# Substitutions in a minibinder against a sigma-70 region 4 protein

The target is an RNA polymerase sigma-70 region 4 domain-containing protein from Thermoanaerobacteraceae.

Target sequence: MRVPFLLCKGGMVMELLNDYYWLLQNIKSYKKMLSQLEADAKKYKQQGLLEKIEELQNLYETKIQESLEKQRKIEEAIERLQGVEKQIILLRYKENKTWEEISYEVNYSYSQVHRIHRKALEKLKEAY

Starting 64-residue minibinder: SKEKEEILDTVMELIEQIDRGEAPRPRVVEALKVIQEVVTGTVRGTLTIPQLRELLETVRELLQ

Backbone model:
């Protein structure tokens, strides 16, 4: 029995995992945008922008919290992995490394890295 | 000013559209950050209001 990839729960795990690196970059960017707004309320009051700036602050706080929840979900799933399986997943999806860079870092052949990666993905799909 | 408020409203709208597509768009987020910095005066005004509107339309097209 096979479930089409697009319709199974495993497809949702892959979507979160593929977005992991960029999700983390967006969190950093939203935090910088929020921090910039918090620095100068007096200037914004003089420009007549105070209420609009407060709306932006609320939006960024919401985006950060939503992104942190997605991060928590994927990291909780990753915590079910141990050893080199976890290391490969983090190098690939959190640090955005190439398969060649991963192979050198973990000291496994290219084919072994891909085999271990496949096993790790199967475990993550069960944990979701 | 009303013009700055309109630009910031557009920034907020586009930020919301990024998550609707579910693909992170870090280059788009960086562009919106720069627009915010110019409008709020964090970076001294190198762009006019019409130029900021043109950048926002470019970002809107990238999200579609």
């Amino acid at each position: 029995m096979r479930v089409p990839f697009l319709l199974c729960k495993g497809g949702m795990v892959m979507e979160l995992l593929n977005d992991y690196y960029w999700l983390l970059q967006n969190i950093k960017s939203y935090k910088k945008m929020l921090s910039q707004l918090e620095a100068d309320a007096k200037k914004y009051k003089q420009q007549g922008l105070l209420e609009k700036i407060e709306e932006l602050q609320n939006l960024y706080e919401t985006k950060i919290q939503e992104s942190l929840e997605k991060q928590r979900k994927i990291e909780e799933a990753i915590e079910r992995l141990q050893g080199v399986e976890k290391q490969i997943i983090l190098l690939r999806y959190k640090e955005n490394k190439t398969w060649e860079e991963i192979s050198y870092e973990v000291n496994y052949s290219y084919s072994q890295v891909h085999r271990i990666h496949r096993k790790a993905l199967e475990k993550l799909k069960e944990a979701y | 000013s009303k013009e700055k408020e309109e630009i910031l409203d557009t920034v907020m709208e586009l930020i919301e559209q990024i998550d609707r597509g579910e693909a992170p768009r870090p280059r788009v987020v960086e562009a919106l950050k720069v627009i915010q910095e110019v409008v709020t005066g964090t970076v001294r005004g190198t762009l006019t209001i019409p130029q900021l509107r043109e950048l926002l339309e470019t970002v809107r097209e990238l999200l579609q």

All structures and outcomes here come from comparing computed predictions, and none is measured.

The starting design lays two helices against a largely helical surface. On the first, binder Leu8, Met12 and Ile15 cover a strip running from target Leu49 to Lys63, and binder Asp9 forms a salt bridge with target Lys52. On the second, binder Pro26 rests on target Trp22, while binder Gln36 sits among target Met33, Gln36, Leu37 and Tyr60. This design is the first incumbent, the best so far against which a mutant is judged.

## 1. Gln36Phe

Gln36Phe vs. the incumbent: predicted to be far weaker. The binder's glutamine hydrogen-bonds to target Gln36, Tyr60 and the Met33 backbone. With phenylalanine, no reliable complex emerges. Its larger ring cannot make those bonds, which probably leaves polar target groups without a partner.

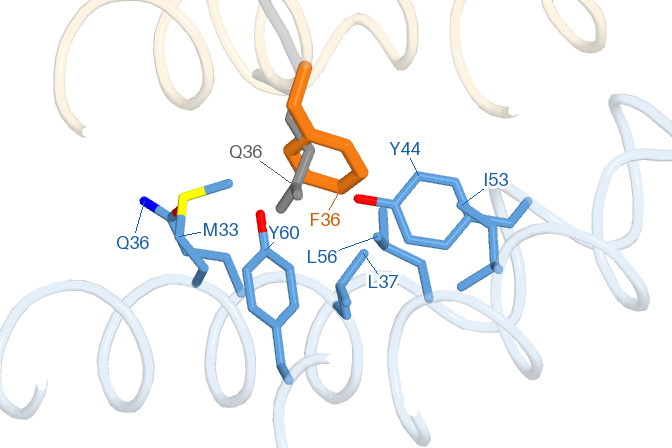
Gln36Phe near target Met33, Gln36, Leu37 and Tyr60, with the old side chain gray, the new one orange and target residues blue. Throughout, dashed lines are the polar contacts of just the one model drawn; some don't hold up in repeat predictions, and the text doesn't count them.

## 2. Glu30Leu

Assessed Glu30Leu; the binder is predicted to fall far short of the incumbent. Binder Glu30 only grazes target Ser29, yet the leucine mutant cannot be placed with confidence. So faint a contact does not explain the loss.

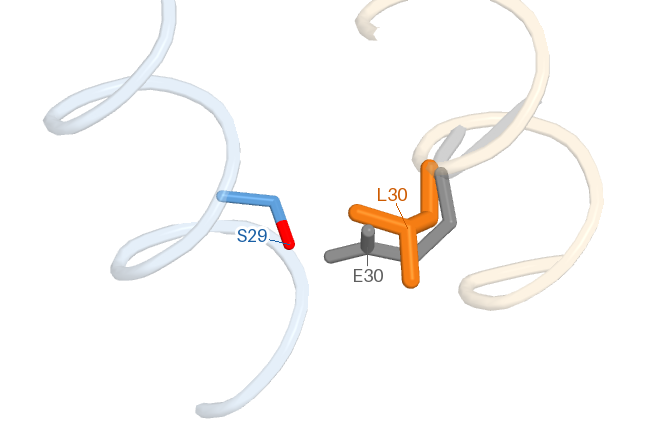
Glu30Leu laid onto the earlier design's pose, beside target Ser29.

## 3. Ile15Val + Val29Gln

Ile15Val + Val29Gln: a better binder, by prediction. Binder Val15 keeps the packing on target Leu59, Tyr60 and Lys63 but gives up Tyr30. At binder position 29, where valine hardly reached the target, the longer, polar glutamine hydrogen-bonds to target Asn26 and Ser29. Binder Glu16 also gains a salt bridge to target Lys63.

The new polar bonds are a plausible source of the gain, though this mutant cannot separate the substitutions. Both carry forward in the new incumbent.

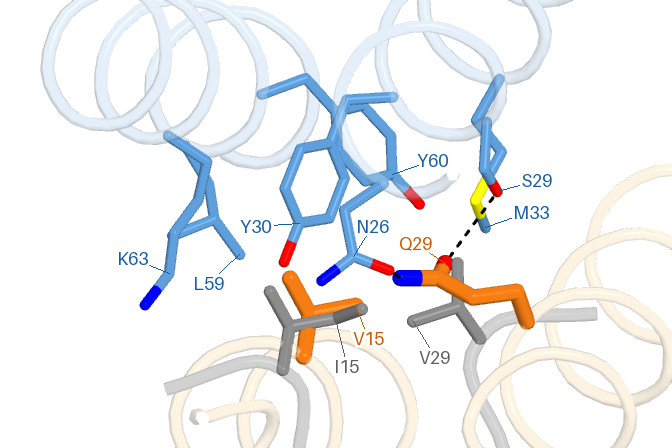
Ile15Val + Val29Gln with target Asn26, Ser29, Tyr30, Leu59, Tyr60 and Lys63.

## 4. Asp9Trp

Asp9Trp vs. the incumbent: much weaker in the prediction. Binder Asp9 pairs with target Lys52, although it also lies near the like charge of target Glu55. The mutant has no dependable pose. Losing the salt bridge, adding a bulky ring to a charged patch, or both may be responsible.

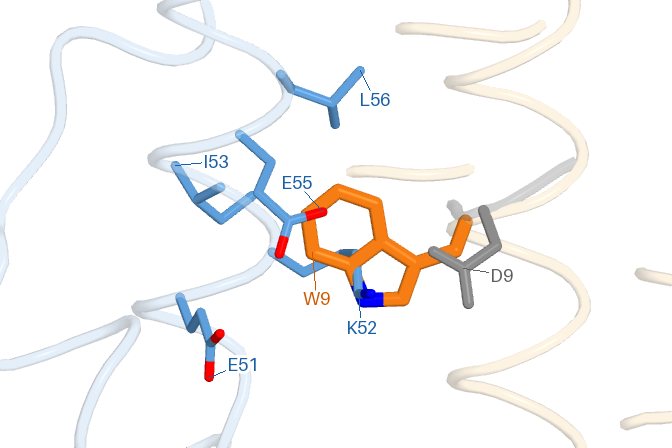
Asp9Trp laid onto the earlier design's pose, near target Glu51, Lys52 and Glu55.

## 5. Met12Lys + Arg20Lys

Assessed Met12Lys + Arg20Lys; the binder is expected to perform like the incumbent, which stays. Binder Met12 lies against target Lys52, Glu55, Leu56 and Leu59. Lysine keeps Glu55 and Leu56 and adds a salt bridge to Glu55, perhaps offsetting the lost packing. Binder position 20 loses its faint touch on target Asp19, and the bridge from binder Glu16 to target Lys63 also goes.

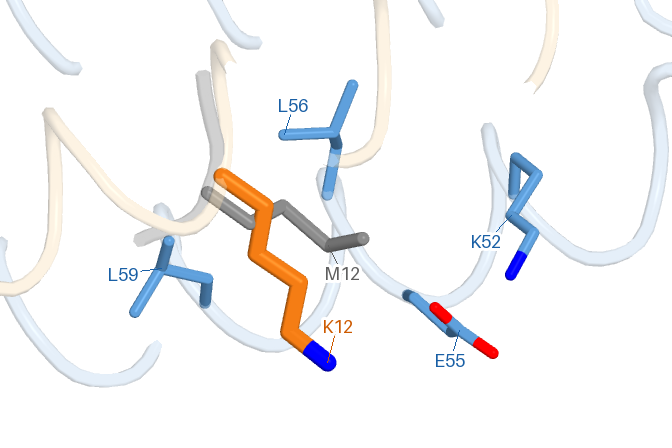
Met12Lys with target Lys52, Glu55, Leu56 and Leu59.

## 6. Glu5Arg + Arg20Lys

Glu5Arg + Arg20Lys: no appreciable change in predicted binding. Binder Glu5 only skims the surface, whereas arginine hydrogen-bonds to the backbone of target Gly48 and leans on Lys52. Binder Lys20 finds no lasting partner. The added contacts may count for little because water competes for them at the rim.

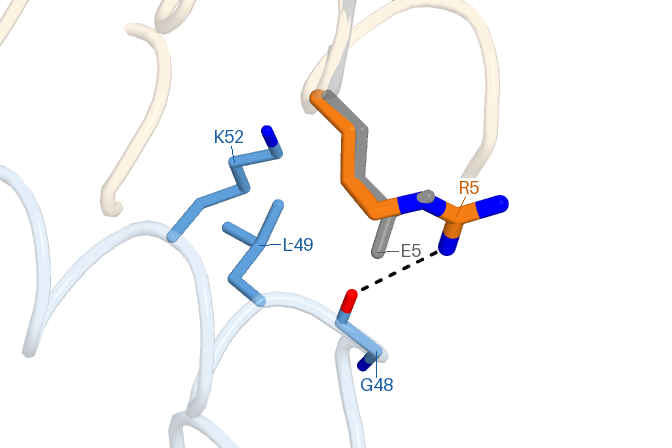
Glu5Arg with target Gly48, Leu49 and Lys52.

## 7. Glu16Tyr

Glu16Tyr vs. the incumbent: computed to be far weaker. Binder Glu16 rests on target Leu59 and pairs with Lys63, while the tyrosine mutant has no trustworthy placement. Mutant 5 loses the same salt bridge without an overall cost, so a poorly accommodated ring may matter more here.

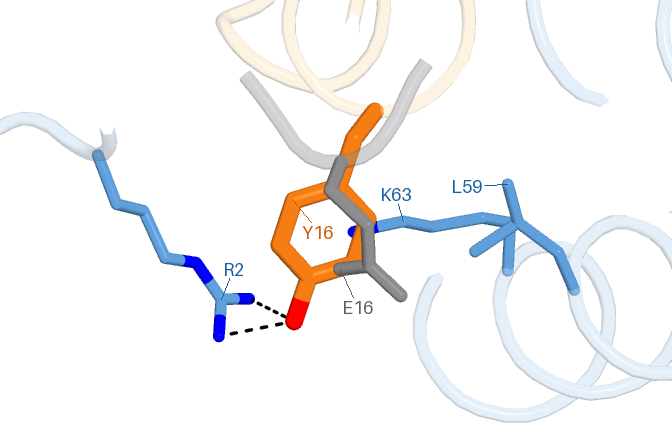
Glu16Tyr with target Arg2, Leu59 and Lys63.

## 8. Val15Trp + Gln36Arg

Assessed Val15Trp + Gln36Arg; the binder is predicted to underperform the incumbent by a wide margin. Both original binder residues lie against target Tyr60, and with the larger replacements no convincing complex forms. Crowding is plausible, but neither substitution can be singled out from this pair.

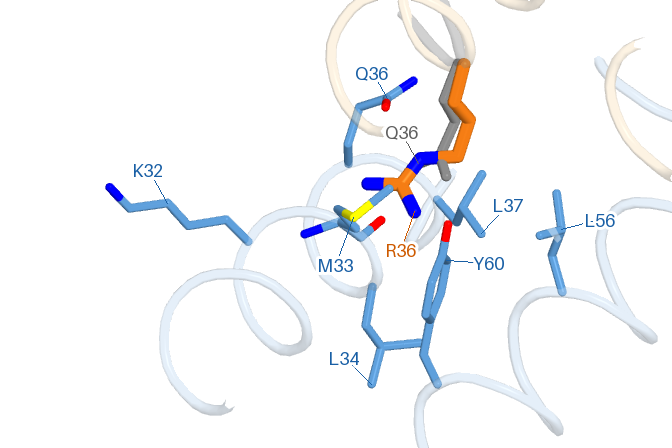
Gln36Arg laid onto the earlier design's pose, near target Met33, Gln36, Leu37 and Tyr60.

## 9. Met12Trp + Glu37Ala

Met12Trp + Glu37Ala: modelled binding is about unchanged. Binder Trp12 covers target Glu55, Leu56 and Leu59, as methionine did, and hydrogen-bonds to the Glu55 backbone. Binder Ala37 retains little of glutamate's contact with target Gln36.

Elsewhere, binder Lys33 and Thr42 gain hydrogen bonds to target Gln36, while binder Glu16 loses target Leu59 and Lys63. The gains and losses may cancel.

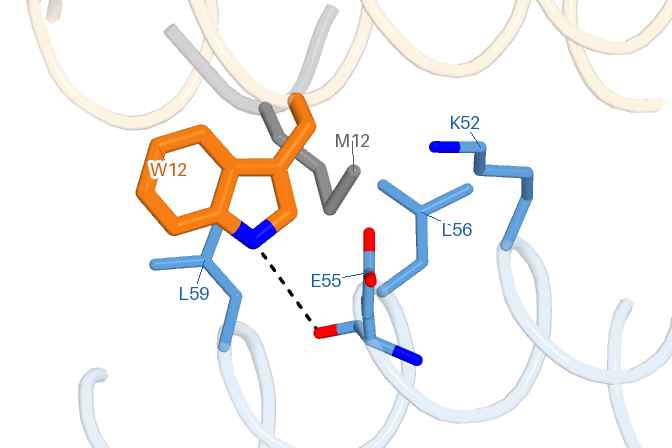
Met12Trp with target Lys52, Glu55, Leu56 and Leu59.

## 10. Leu8Arg + Arg20Lys

Leu8Arg + Arg20Lys vs. the incumbent: far weaker, as modelled. Binder Leu8 nestles against target Leu49 and Lys52, and the mutant's position on the target is uncertain. Since Arg20Lys appears in tolerated mutants, suspicion falls on Arg8, which would put a positive charge beside a hydrophobic leucine and a positive lysine.

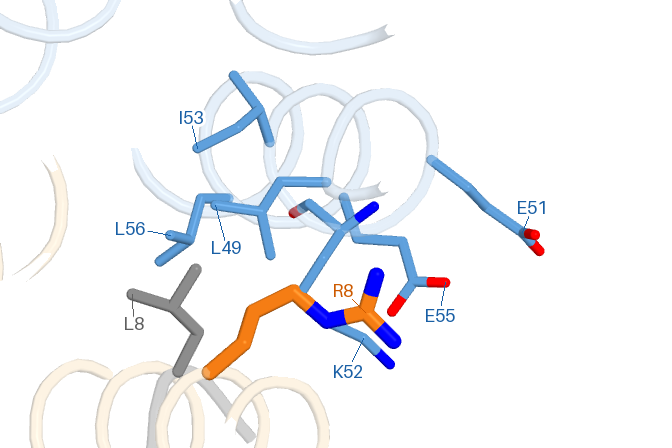
Leu8Arg laid onto the earlier design's pose, near target Leu49, Lys52, Ile53 and Leu56.

## 11. Ser1Asp

Assessed Ser1Asp; the binder is predicted to roughly match the incumbent. Serine at the binder's tip brushes target Gln47 and Leu49, and aspartate adds only a similar touch on Gly48. The new charge apparently has little to engage.

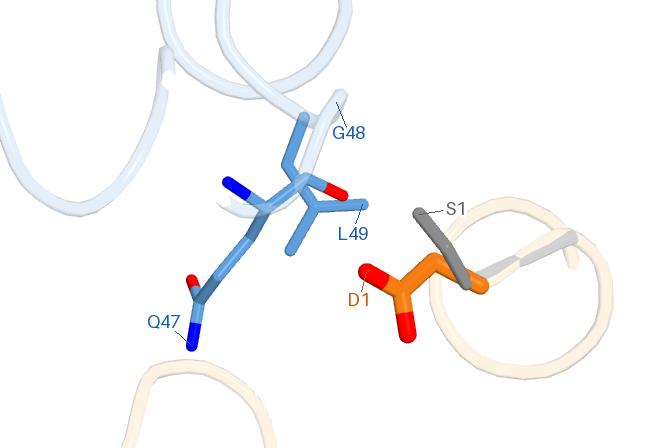
Ser1Asp with target Gln47, Gly48 and Leu49.

## 12. Val15Ile + Arg20Lys

Val15Ile + Arg20Lys: no real change in computed binding. The restored isoleucine meets target Leu59, Tyr60 and Lys63, just as valine does. Binder Asp19 gains contact with target Lys63, while binder Leu8 loses target Leu49. Either branched side chain seems to serve, which points to Gln29 as the likelier source of the gain in mutant 3.

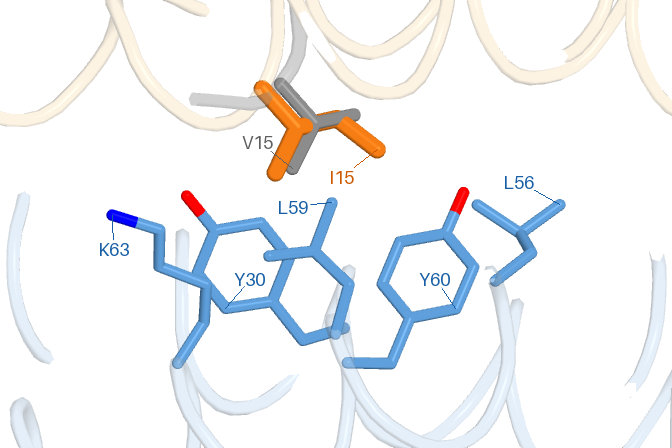
Val15Ile with target Tyr30, Leu59, Tyr60 and Lys63.

## 13. Arg20Gln + Thr42Ser

Arg20Gln + Thr42Ser vs. the incumbent: predicted to be about equivalent. Binder Gln20 drops arginine's slight contact with target Asp19, and binder Ser42 grazes target Gln36 and Lys43 as threonine did. Both positions look peripheral. Binder Gln29 loses its hydrogen bond to target Ser29 and binder Asp19 settles against target Lys63, with no evident net effect.

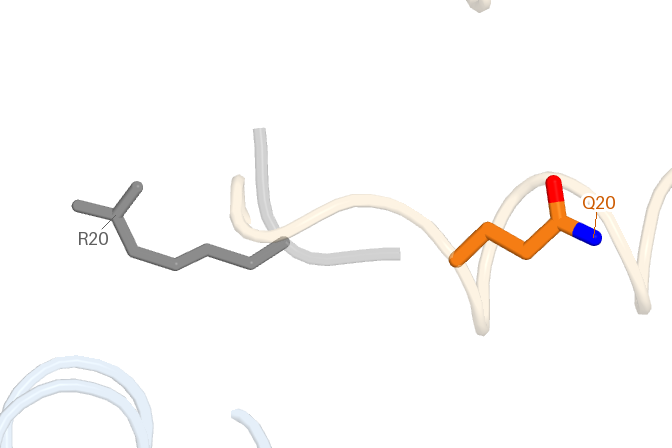
Arg20Gln with the old binder laid onto the new pose and no target residue close enough to draw.

## 14. Arg20Lys

Assessed Arg20Lys; the binder is computed to perform like the incumbent. Arginine scarcely reaches target Asp19, and lysine holds no consistent contact. Its neutrality alone supports reading mutants 5, 6, 10 and 12 mainly through their other substitutions.

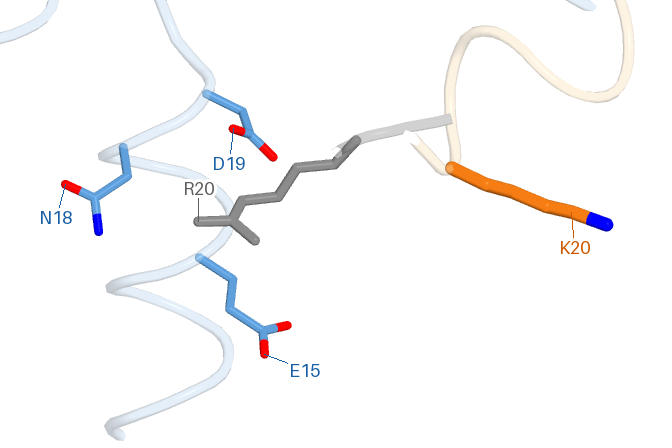
Arg20Lys with target Glu15, Asn18 and Asp19.

## 15. Ser1Gln

Ser1Gln: essentially no change in expected binding. Despite being longer than serine, glutamine only skims target Gln47, Gly48 and Leu49. Together with the aspartate result, this suggests that the binder's first residue contributes little.

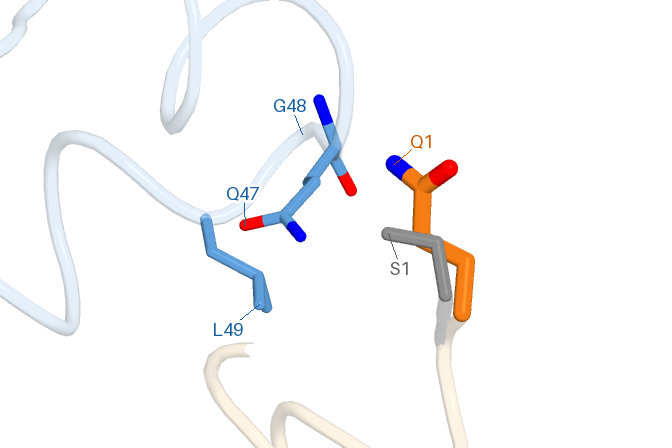
Ser1Gln with target Gln47, Gly48 and Leu49.

## 16. Val15Phe + Ile18Gln

Val15Phe + Ile18Gln vs. the incumbent: predicted to be much weaker. Binder Phe15 keeps target Leu59 and Tyr60 but trades Lys63 for Tyr30. Binder Gln18 brushes target Tyr30 and loses isoleucine's light touch on Asn26.

Losses spread further: binder Leu8 leaves target Leu49, and binder Gln29 and Gln36 lose hydrogen bonds to target Ser29 and the Met33 backbone, respectively. The ring may disturb how both helices sit, though Ile18Gln could also be responsible.

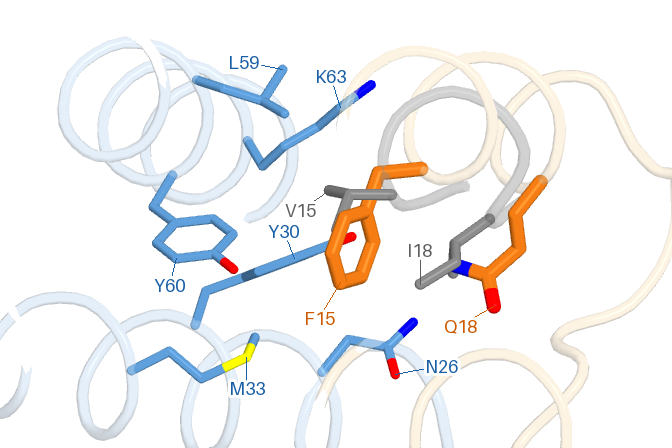
Val15Phe + Ile18Gln with target Asn26, Tyr30, Leu59, Tyr60 and Lys63.

## 17. Met12Asp

Assessed Met12Asp; the binder is expected to trail far behind the incumbent. Methionine spans target Lys52, Glu55, Leu56 and Leu59, whereas aspartate yields no credible pose. Lysine and tryptophan are tolerated here, so the likely trouble is a side chain too short to cover the leucines, with a charge that repels Glu55.

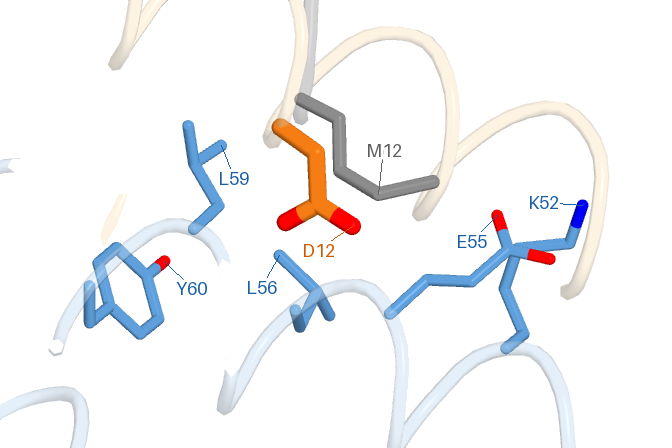
Met12Asp laid onto the earlier design's pose, near target Lys52, Glu55, Leu56 and Leu59.

## 18. Gln36Arg

Gln36Arg: a far worse binder, by prediction. Glutamine fits against target Met33, Leu37 and Tyr60, while the arginine mutant cannot be docked reliably. Arginine can donate hydrogen bonds, but is probably too long and too charged for this partly hydrophobic site. It alone could account for mutant 8, leaving the effect of Val15Trp unknown.

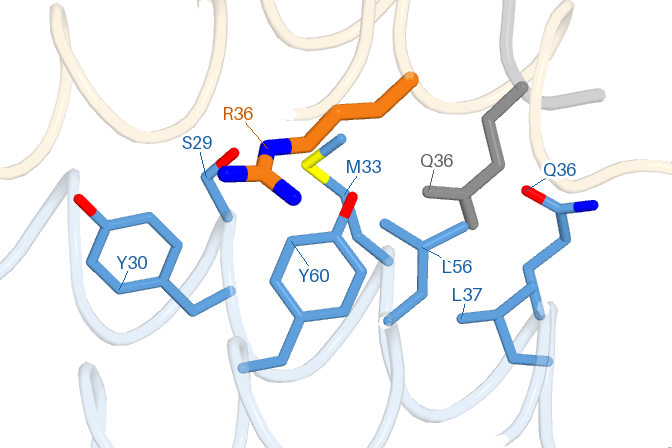
Gln36Arg laid onto the earlier design's pose, among target Met33, Gln36, Leu37 and Tyr60.

## 19. Gln36His

Gln36His vs. the incumbent: predicted to be stronger. Histidine keeps the hydrogen bond to target Tyr60 and lies against Ser29, Met33 and Tyr60, giving up glutamine's bonds to target Gln36 and the Met33 backbone. A compact, polar, largely neutral ring may offer a combination that phenylalanine and arginine lack.

The pose also shifts, so the gain may be spread across the interface. Binder Lys4 now hydrogen-bonds to target Gln47, and binder Leu8 and Val11 reach target Ile53 and Leu56, respectively. Lost are binder Glu16's bridge to target Lys63, binder Glu37's packing on target Gln36 and binder Thr40's backbone bond to target Lys43. His36 carries forward.

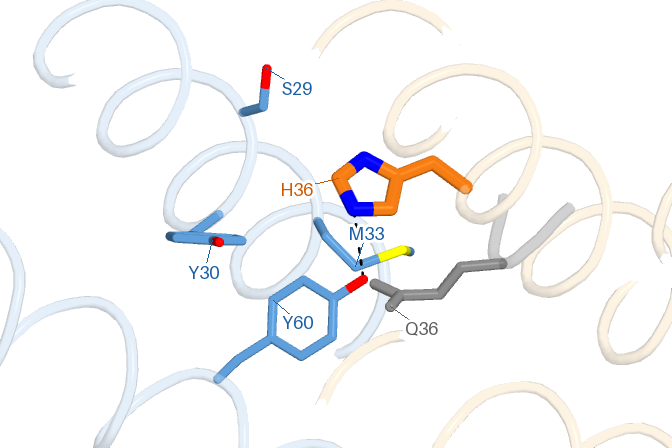
Gln36His with the old binder laid onto the new pose, near target Ser29, Tyr30, Met33 and Tyr60.

## The resulting design

The overall best is Ile15Val + Val29Gln + Gln36His. It is predicted to bind far better than the start, and its interface is modelled with confidence.

Final sequence: SKEKEEILDTVMELVEQIDRGEAPRPRVQEALKVIHEVVTGTVRGTLTIPQLRELLETVRELLQ

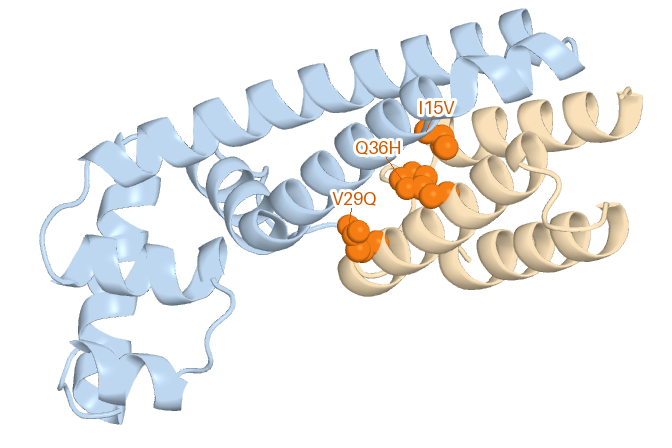
The whole final complex, with the target pale blue, the binder pale orange and the side chains that differ from the start as orange spheres.

## What this target wants from a binder

On the binder's second helix, the predictions favor moderately sized polar side chains that both pack and hydrogen-bond. Position 36 does best with histidine against target Met33 and Tyr60, followed by glutamine, while phenylalanine and arginine fare badly. Position 29 appears to prefer glutamine, reaching target Asn26 and Ser29. Binder Arg25 and Arg44 flank these in the final model with salt bridges to target Asp19 and Asp40, though neither is tested.

On the binder's first helix, the predictions favor leucine at 8, a long side chain at 12 (methionine, lysine or tryptophan) and valine or isoleucine at 15, covering the target's leucine-rich strip. They also favor keeping binder Asp9 and Glu16 over the aromatic replacements tried.

They argue against arginine at binder position 8, aspartate at 12, the Phe15 and Gln18 combination and, for reasons the contacts do not reveal, leucine at 30. The substitutions tried at the peripheral binder positions 1, 5, 20, 37 and 42 leave predicted binding about where it was.